Shaping a helical minibinder against a Nocardia nucleoid-associated protein

A methionine sits in a stretch of helix just before a short loop, marking one end of the binding site on this target, a YbaB/EbfC family nucleoid-associated protein from Nocardia. The starting binder was a 63-residue design with two helices. All structures and binding effects here were computed rather than measured.

Target sequence: MHDRPISARNERILNAIAQVRGTAETTGGAVVVETDVYGTITDLRLTPAAMAVEGSRLASAISQCHQTAKGRAEAEANRIYAEMMGVSAPSEQVVESAQWEQRGSGGTIYAV

Starting binder: MKEELLKLMKKLIEKLGKIIDSLKVLAKEYPDKKEALEKLIKMLKEDKNEHWKEYIKEAKKMQ

Structure prediction before any mutation:
């Protein structure tokens, strides 16, 4: 029961990454933006304080929060990818090969 | 699974719609912010449309 096809692992990784969110806010929390790893805004909060500033400054604040939130989501996705691949990395060294799992051990067959 | 990804896509499309509707209300309440908010609305509508196209494409693969 330890045989996991590469497609099943890839699905788990893709599902985990699809759920990652990054958030950012202005000082004081007047603007809050949440995105996924692709930069699609998944939540947006604008307060009365945000609406008191001039429109071009509001647009800049939203844009800055958007970029920061996306960067945070990307960083978390990269961390998850590295963690999930590191835990099961031995199964991936042969591209699409069914033999990738045999090298996952700390016991190296080819020790010097 | 494709099913889990389709659920996430559908939720995202719904969230984008709610955000767009809220921004339209704000644009009416704050006319001096209308230009800035409408640019954001346009961007979100484009994102929603792209996700909808992808959702339909992926949903047809499951039929």
């Amino acid at each position: 029961m330890h045989d996991r096809p590469i497609s099943a692992r890839n699905e788990r990784i893709l599902n985990a990454i699809a759920q990652v969110r990054g958030t950012a806010e202005t000082t004081g929390g007047a603007v809050v933006v949440e995105t996924d790893v692709y930069g699609t805004i998944t939540d947006l909060r604008l307060t009365p304080a945000a609406m008191a500033v001039e429109g071009s400054r509001l647009a800049s604040a939203i844009s800055q929060c958007h970029q920061t939130a996306k960067g945070r989501a990307e960083a978390e996705a990269n961390r998850i990818y590295a963690e999930m691949m590191g835990v099961s990395a031995p199964s991936e060294q042969v591209v699409e090969s069914a033999q990738w799992e045999q090298r996952g051990s700390g016991g190296t067959i080819y020790a010097v | 699974m494709k099913e889990e990804l389709l659920k996430l896509m559908k939720k995202l499309i719904e969230k984008l719609g709610k955000i767009i509707d809220s921004l339209k209300v704000l644009a009416k309440e704050y006319p001096d912010k209308k230009e800035a908010l409408e640019k954001l609305i346009k961007m979100l509508k484009e994102d929603k449309n792209e996700h909808w196209k992808e959702y339909i494409k992926e949903a047809k693969k499951m039929q």

The binder's first helix ran from target Gln19 past Thr40 and Thr42 to Leu44 and Leu46. From the second, Lys33 hydrogen-bonded to the backbone of target Met51 and Val53 and lay against Met51, Glu54, Gly55 and Leu58. Each variant was built on the current lead, initially this design, and compared with it.

With M1S/L8Y/L12F/L40I in place, the binder was predicted to bind far worse. Binder residue 8 traded packing on target Gln19 for a hydrogen bond to Arg21. Phe12 and Ile40 kept their predecessors' partners, but binder Leu16 lost target Thr40, perhaps displaced by the nearby ring.

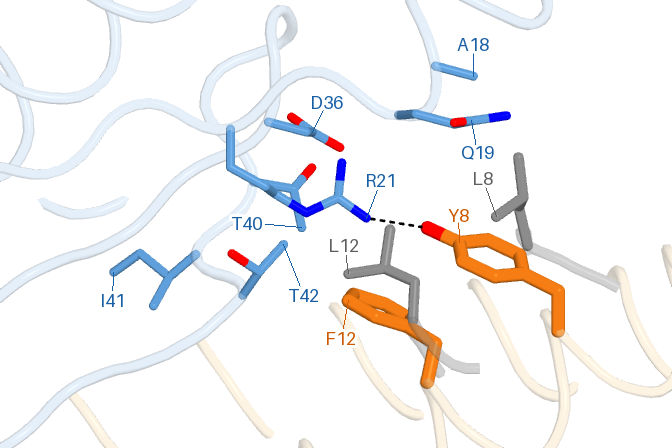
L12F and L8Y near target Gln19, Arg21, Thr40 and Thr42, with old side chains gray, new ones orange and target residues blue. Here and below, any dashes link polar atoms that lie close in one sampled model; only those that persist from model to model count as bonds in the text.

I19F/K33H/H51Y probably impaired binding severely, as the prediction gave no reliable complex. Binder Ile19 had rested on target Asp43 and Leu44, and His51 on Thr40. Bulkier replacements there, or the shorter reach at 33, could have been responsible.

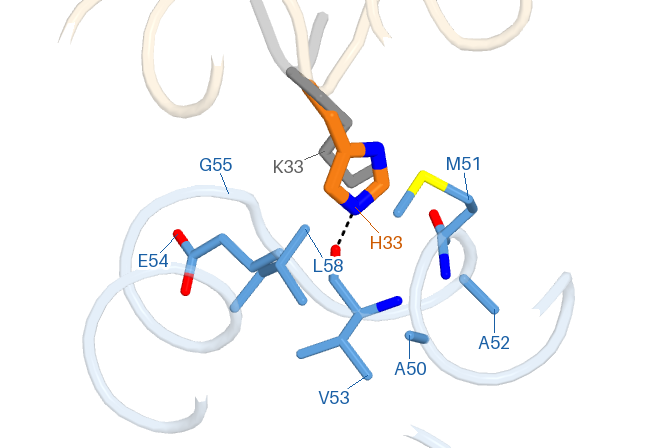
K33H beside target Met51, Val53 and Leu58.

In the L16S/D47E variant, the modelled association was much weaker, with no dependable pose. Binder Leu16 had packed on target Thr40, which Asp47 only grazed. A small polar serine plausibly left that threonine poorly covered.

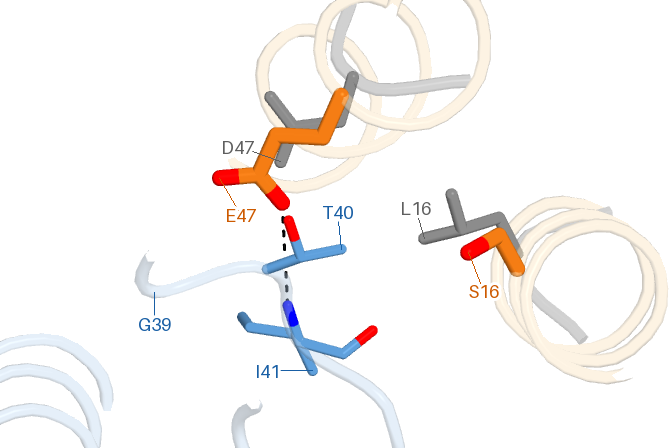
D47E and L16S around target Thr40.

For L5M/L16F/L23R/Y30W, binding was expected to fall sharply, and the binder could not be placed with confidence. Its Leu16, Leu23 and Tyr30 had covered target Thr40, Leu44 and Met51, respectively. Arginine brought charge to a greasy contact, one possible cause among several.

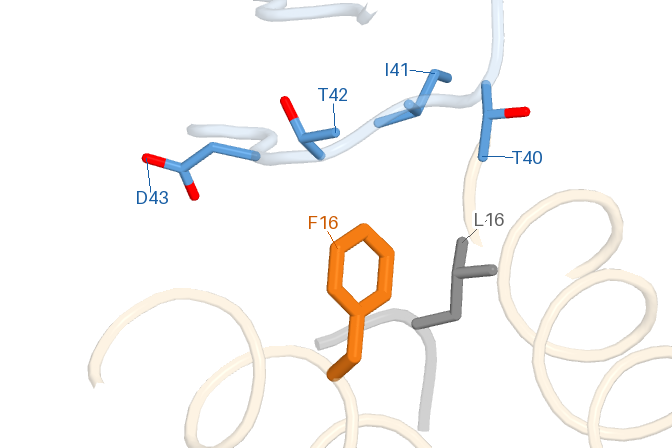
L16F near target Thr40 and Ile41, overlaid on the earlier design's pose.

Engineered into the current lead, L5M/E38D tightened predicted binding. Binder Leu5 had hardly reached target Ala18, whereas the longer, flexible methionine packed against it. Residue 38 had no lasting contact either way, making Met5 the likelier contributor. Both substitutions were carried forward.

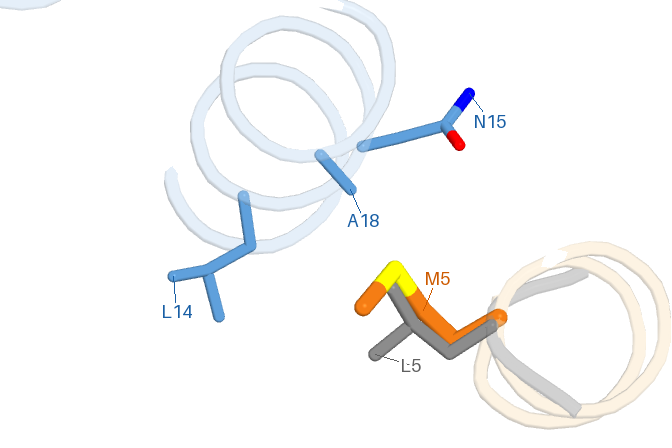
L5M beside target Leu14, Asn15 and Ala18.

Carrying E4Y/L12F/A36I/H51F, the binder was modelled as binding worse. Its Tyr4 hydrogen-bonded to target Gln19, and Ile36 settled on Gly55 and Ala59. However, binder residues 12, 16 and 51 all left target Thr40, and Met43 left His66. Those losses may have outweighed the gains.

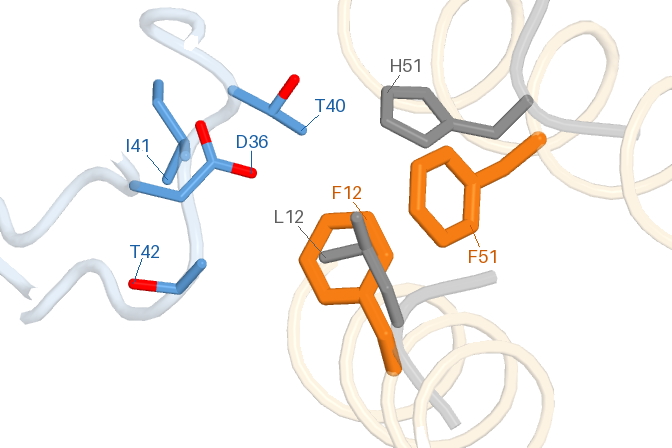
L12F and H51F around target Thr40 and Thr42.

K2S/N49K/I56V probably improved binding, according to the prediction. None of these positions touched the target steadily before or after, so contacts did not explain the gain. This variant became the current lead.

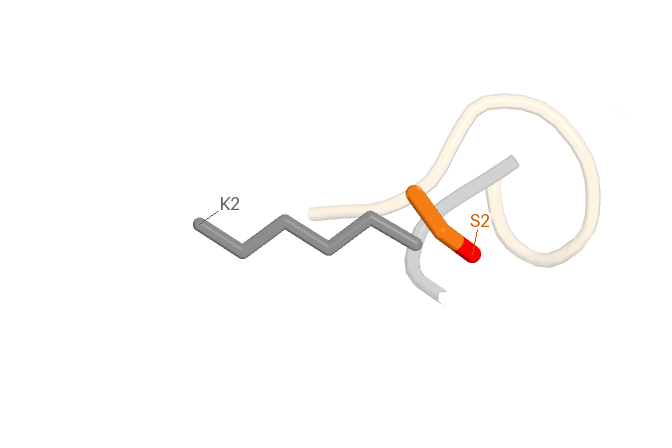
K2S, with no target residue close enough to show.

In M5S/D32K/K33E/L44R, the computed interaction was far weaker, with no trustworthy pose. Glutamate could not donate the hydrogen bonds that binder Lys33 had made to the target backbone. The variant also gave up hydrophobic side chains that had met target Ala18 and Ile41.

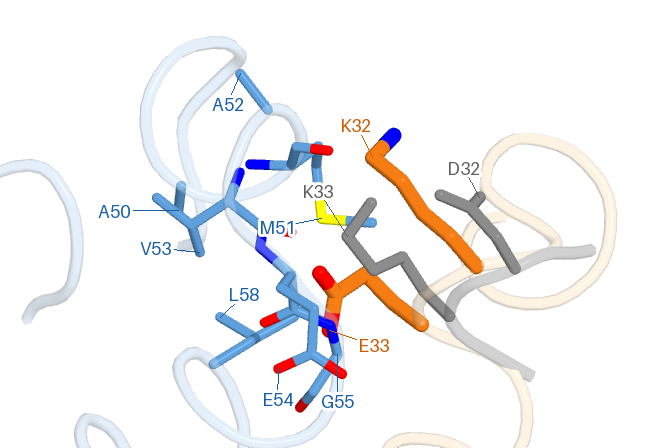
K33E and D32K near target Met51, Val53 and Gly55, overlaid on the earlier design's pose.

Binding was expected to drop steeply with L12T/K15F/I19M/L37F, and the complex became uncertain. In the current lead, binder Lys15 hydrogen-bonded to the backbone of target Thr42, which a phenylalanine side chain cannot do. Threonine at 12 also offered less surface to target Thr40.

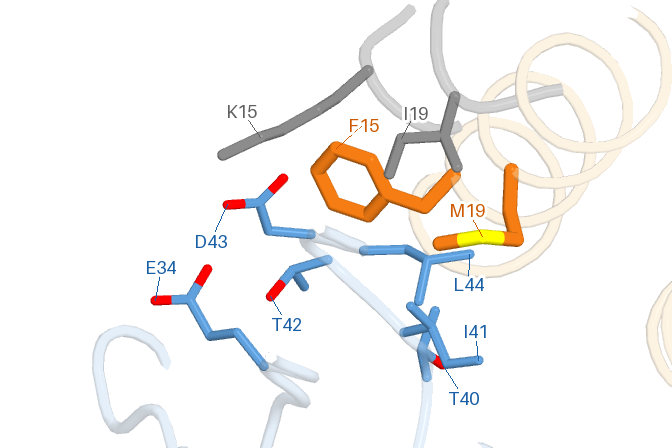
I19M and K15F beside target Thr42, Asp43 and Leu44.

Introducing K15E/L44Y greatly loosened predicted binding, leaving no convincing placement. Glutamate removed the same hydrogen-bond donor and put negative charge near target Asp43. Tyrosine may also have been too large where binder Leu44 had met target Ile41.

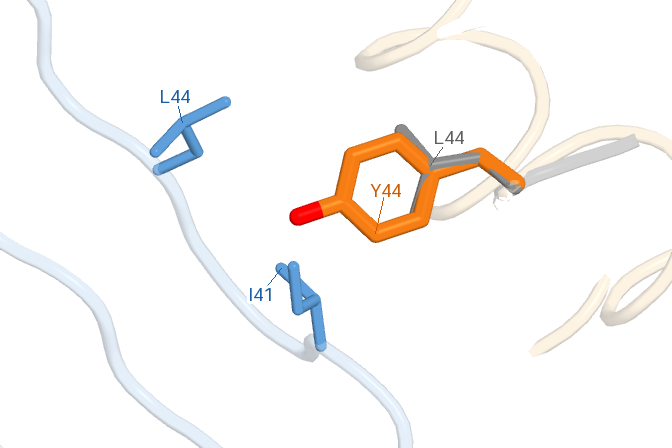
L44Y near target Ile41 and Leu44, overlaid on the earlier design's pose.

With E3P/K18E/W52E/M62A in place, the binder was predicted to bind better. None of the four made steady target contact, and binder Lys15 even lost its hydrogen bond to target Thr42, so the reason was unclear. All four were kept. In models of this new lead, Lys15 packed on target Thr42 and formed a salt bridge with Asp43, while binder Ser2 and Met5 reached target Asn15.

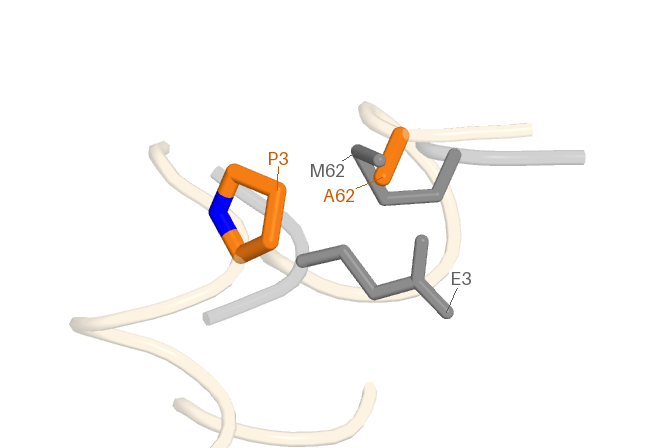
E3P and M62A, with no target residue close enough to show.

L26F/K33Q/L40F probably weakened binding a great deal in the model. Both phenylalanines touched more target residues than the leucines had, but binder Met43 lost target His66. Gln33 kept the backbone hydrogen bonds while losing target Glu54 and Gly55. The rings may have wedged the binder out of its close fit.

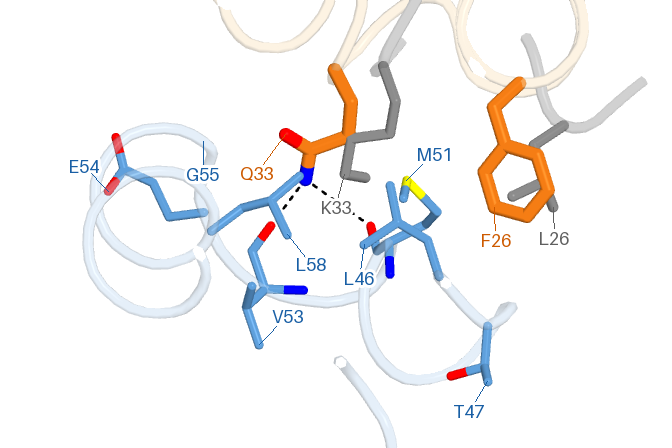
K33Q and L26F near target Leu46, Thr47, Met51 and Val53.

In the L8F/I19V/K33L variant, predicted binding was much weaker and the pose unresolved. Leucine at 33 had no polar tip for the target backbone. Valine shortened the side chain facing target Asp43 and Leu44, while phenylalanine enlarged the one facing Gln19.

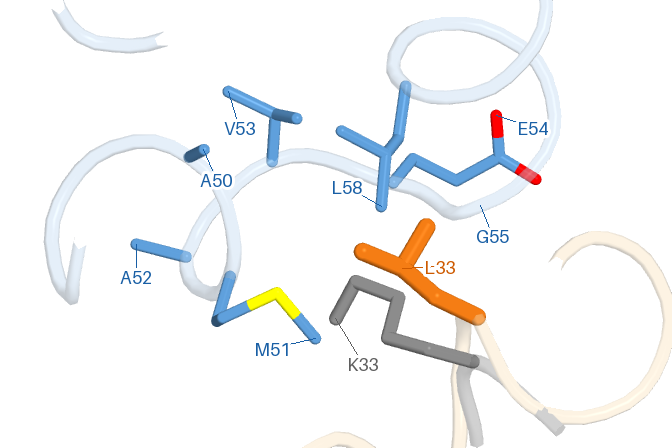
K33L beside target Met51, Val53 and Leu58, overlaid on the earlier design's pose.

With L12F/I19M/Y30Q/L37M, binding was expected to decrease substantially, and no reliable complex emerged. Binder Tyr30 had laid its ring on target Met51, a flat surface that glutamine lacks. The side chains facing target Thr40 and Leu44 changed shape too, so the cause could not be isolated.

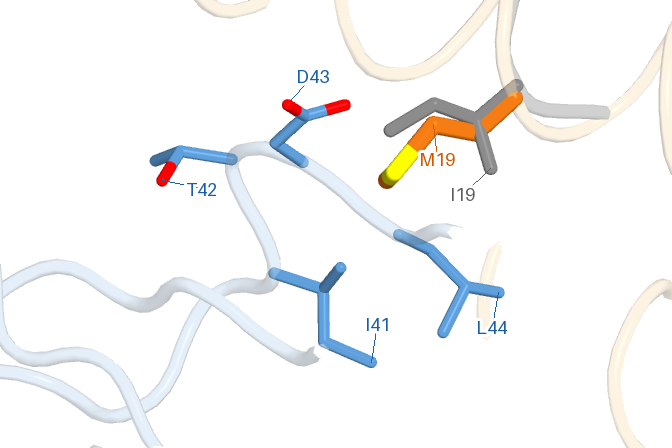
I19M near target Asp43 and Leu44, overlaid on the earlier design's pose.

Built into the current lead, S2K/M5L/L12P loosened computed binding drastically. Binder residue 2 exchanged its hydrogen bond to target Asn15 for a salt bridge with Glu11. Leu5 lost target Asn15 and Ala18, and Pro12 lost Thr40 and Thr42. Proline may also have distorted the helix.

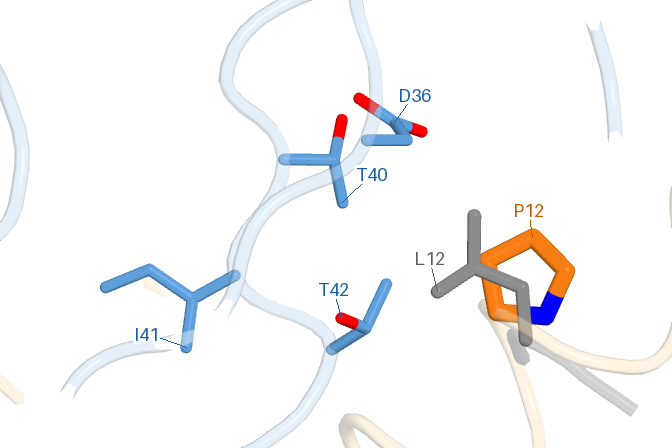
L12P near target Thr40 and Thr42.

With M5E/L40I/A62E, the binder was predicted to bind worse. Its Glu5 still touched target Asn15 but lost Ala18 and sat near Glu11, suggesting charge repulsion. Binder Ile40 stayed on target Ile62, and binder Glu62 made no lasting contact.

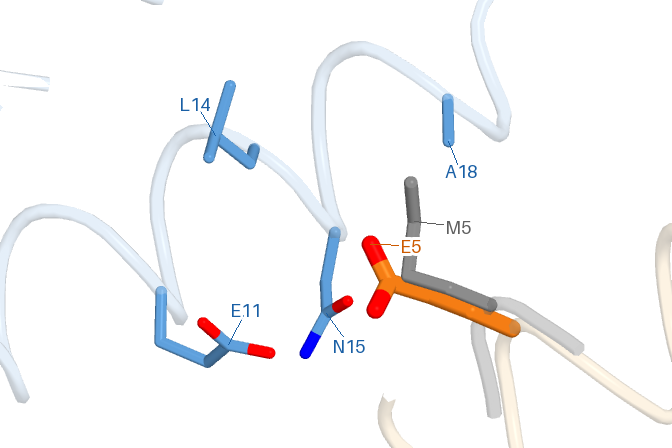
M5E beside target Glu11, Asn15 and Ala18.

M5I/K15Y/K33H probably damaged binding badly, since the model found no secure pose. Tyrosine could not replace the salt bridge from binder Lys15 to target Asp43. Isoleucine and histidine also had less reach than the methionine and lysine they replaced.

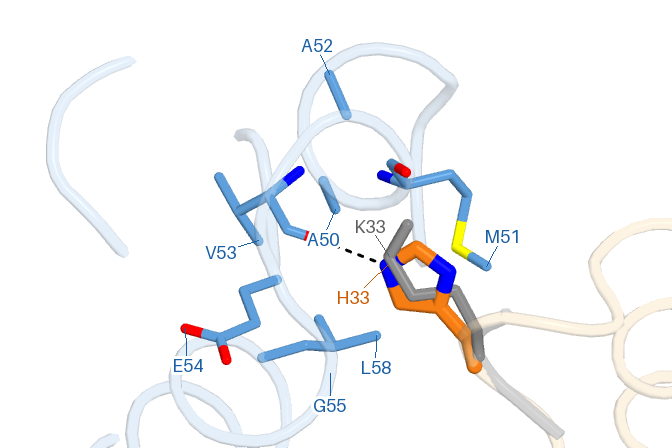
K33H near target Met51, Glu54 and Gly55.

In S2H/K15N/L23V/K33H, the predicted interaction was weaker than in the current lead. Binder His2 packed on target Glu11 instead of bonding to Asn15. Binder Asn15 hydrogen-bonded to the target's Thr42 backbone but made no salt bridge, and Val23 scarcely reached target Leu44. His33 kept the backbone bonds but lost target Glu54 and Gly55. Shorter side chains seemed to preserve only part of the fit.

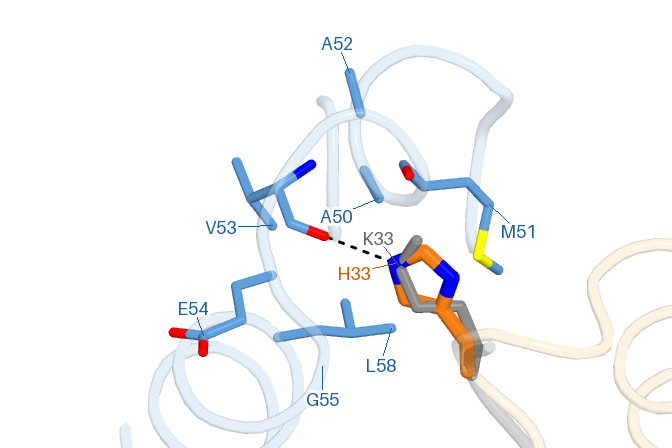
K33H beside target Met51, Val53 and Leu58.

For S2L/E4Y/L8Y, binding was expected to decrease. Binder Leu2 could not keep the serine's hydrogen bond to target Asn15, and Tyr4 only brushed that residue. Tyr8 left target Gln19 to hydrogen-bond with Asp36, apparently too little compensation.

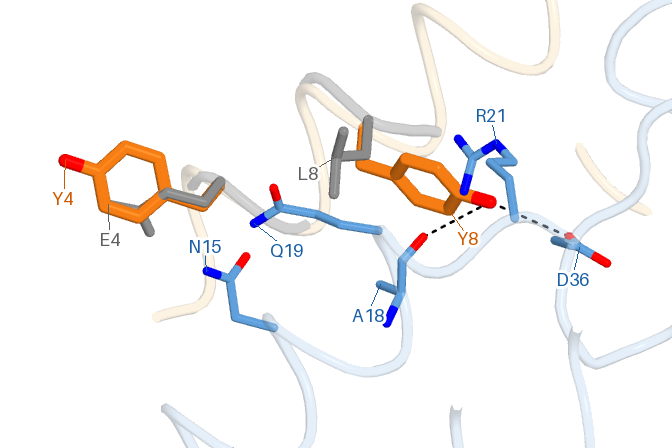
L8Y and E4Y near target Asn15, Gln19 and Asp36.

The best design overall carried K2S/E3P/L5M/K18E/E38D/N49K/W52E/I56V/M62A. Its modelled interface was confident, and it was predicted to bind far better than the start.

Final binder: MSPEMLKLMKKLIEKLGEIIDSLKVLAKEYPDKKEALDKLIKMLKEDKKEHEKEYVKEAKKAQ

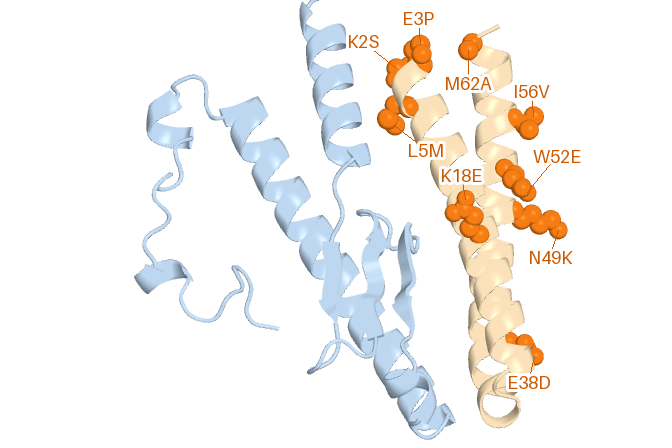
The whole final complex, with the target pale blue, the binder pale orange and side chains that differ from the start as orange spheres.

Because substitutions always came in groups, lessons about single positions remained inferences. The predictions favored a ridge of aliphatic binder side chains: Leu8 on target Gln19, Leu12 and Leu16 over Thr40, Ile19 and Leu23 on Leu44, and Leu26 on Leu46. Binder Tyr30 covered target Met51, while Leu40, Met43, Leu44 and His51 met target Ile62, His66, Ile41 and Thr40, respectively.

Around that core, the predictions favored a long hydrogen-bond donor, Lys33, for the backbone of target Met51 and Val53, and a positive Lys15 for target Asp43. Flexible Met5 and small polar Ser2 suited target Ala18 and Asn15. They disfavored variants that put aromatic rings or charges in place of the core leucines and isoleucine, shortened either lysine, uncovered target Thr40 or brought acids near target Glu11 and Asp43. The predicted gains all came from variants that left the core side chains alone.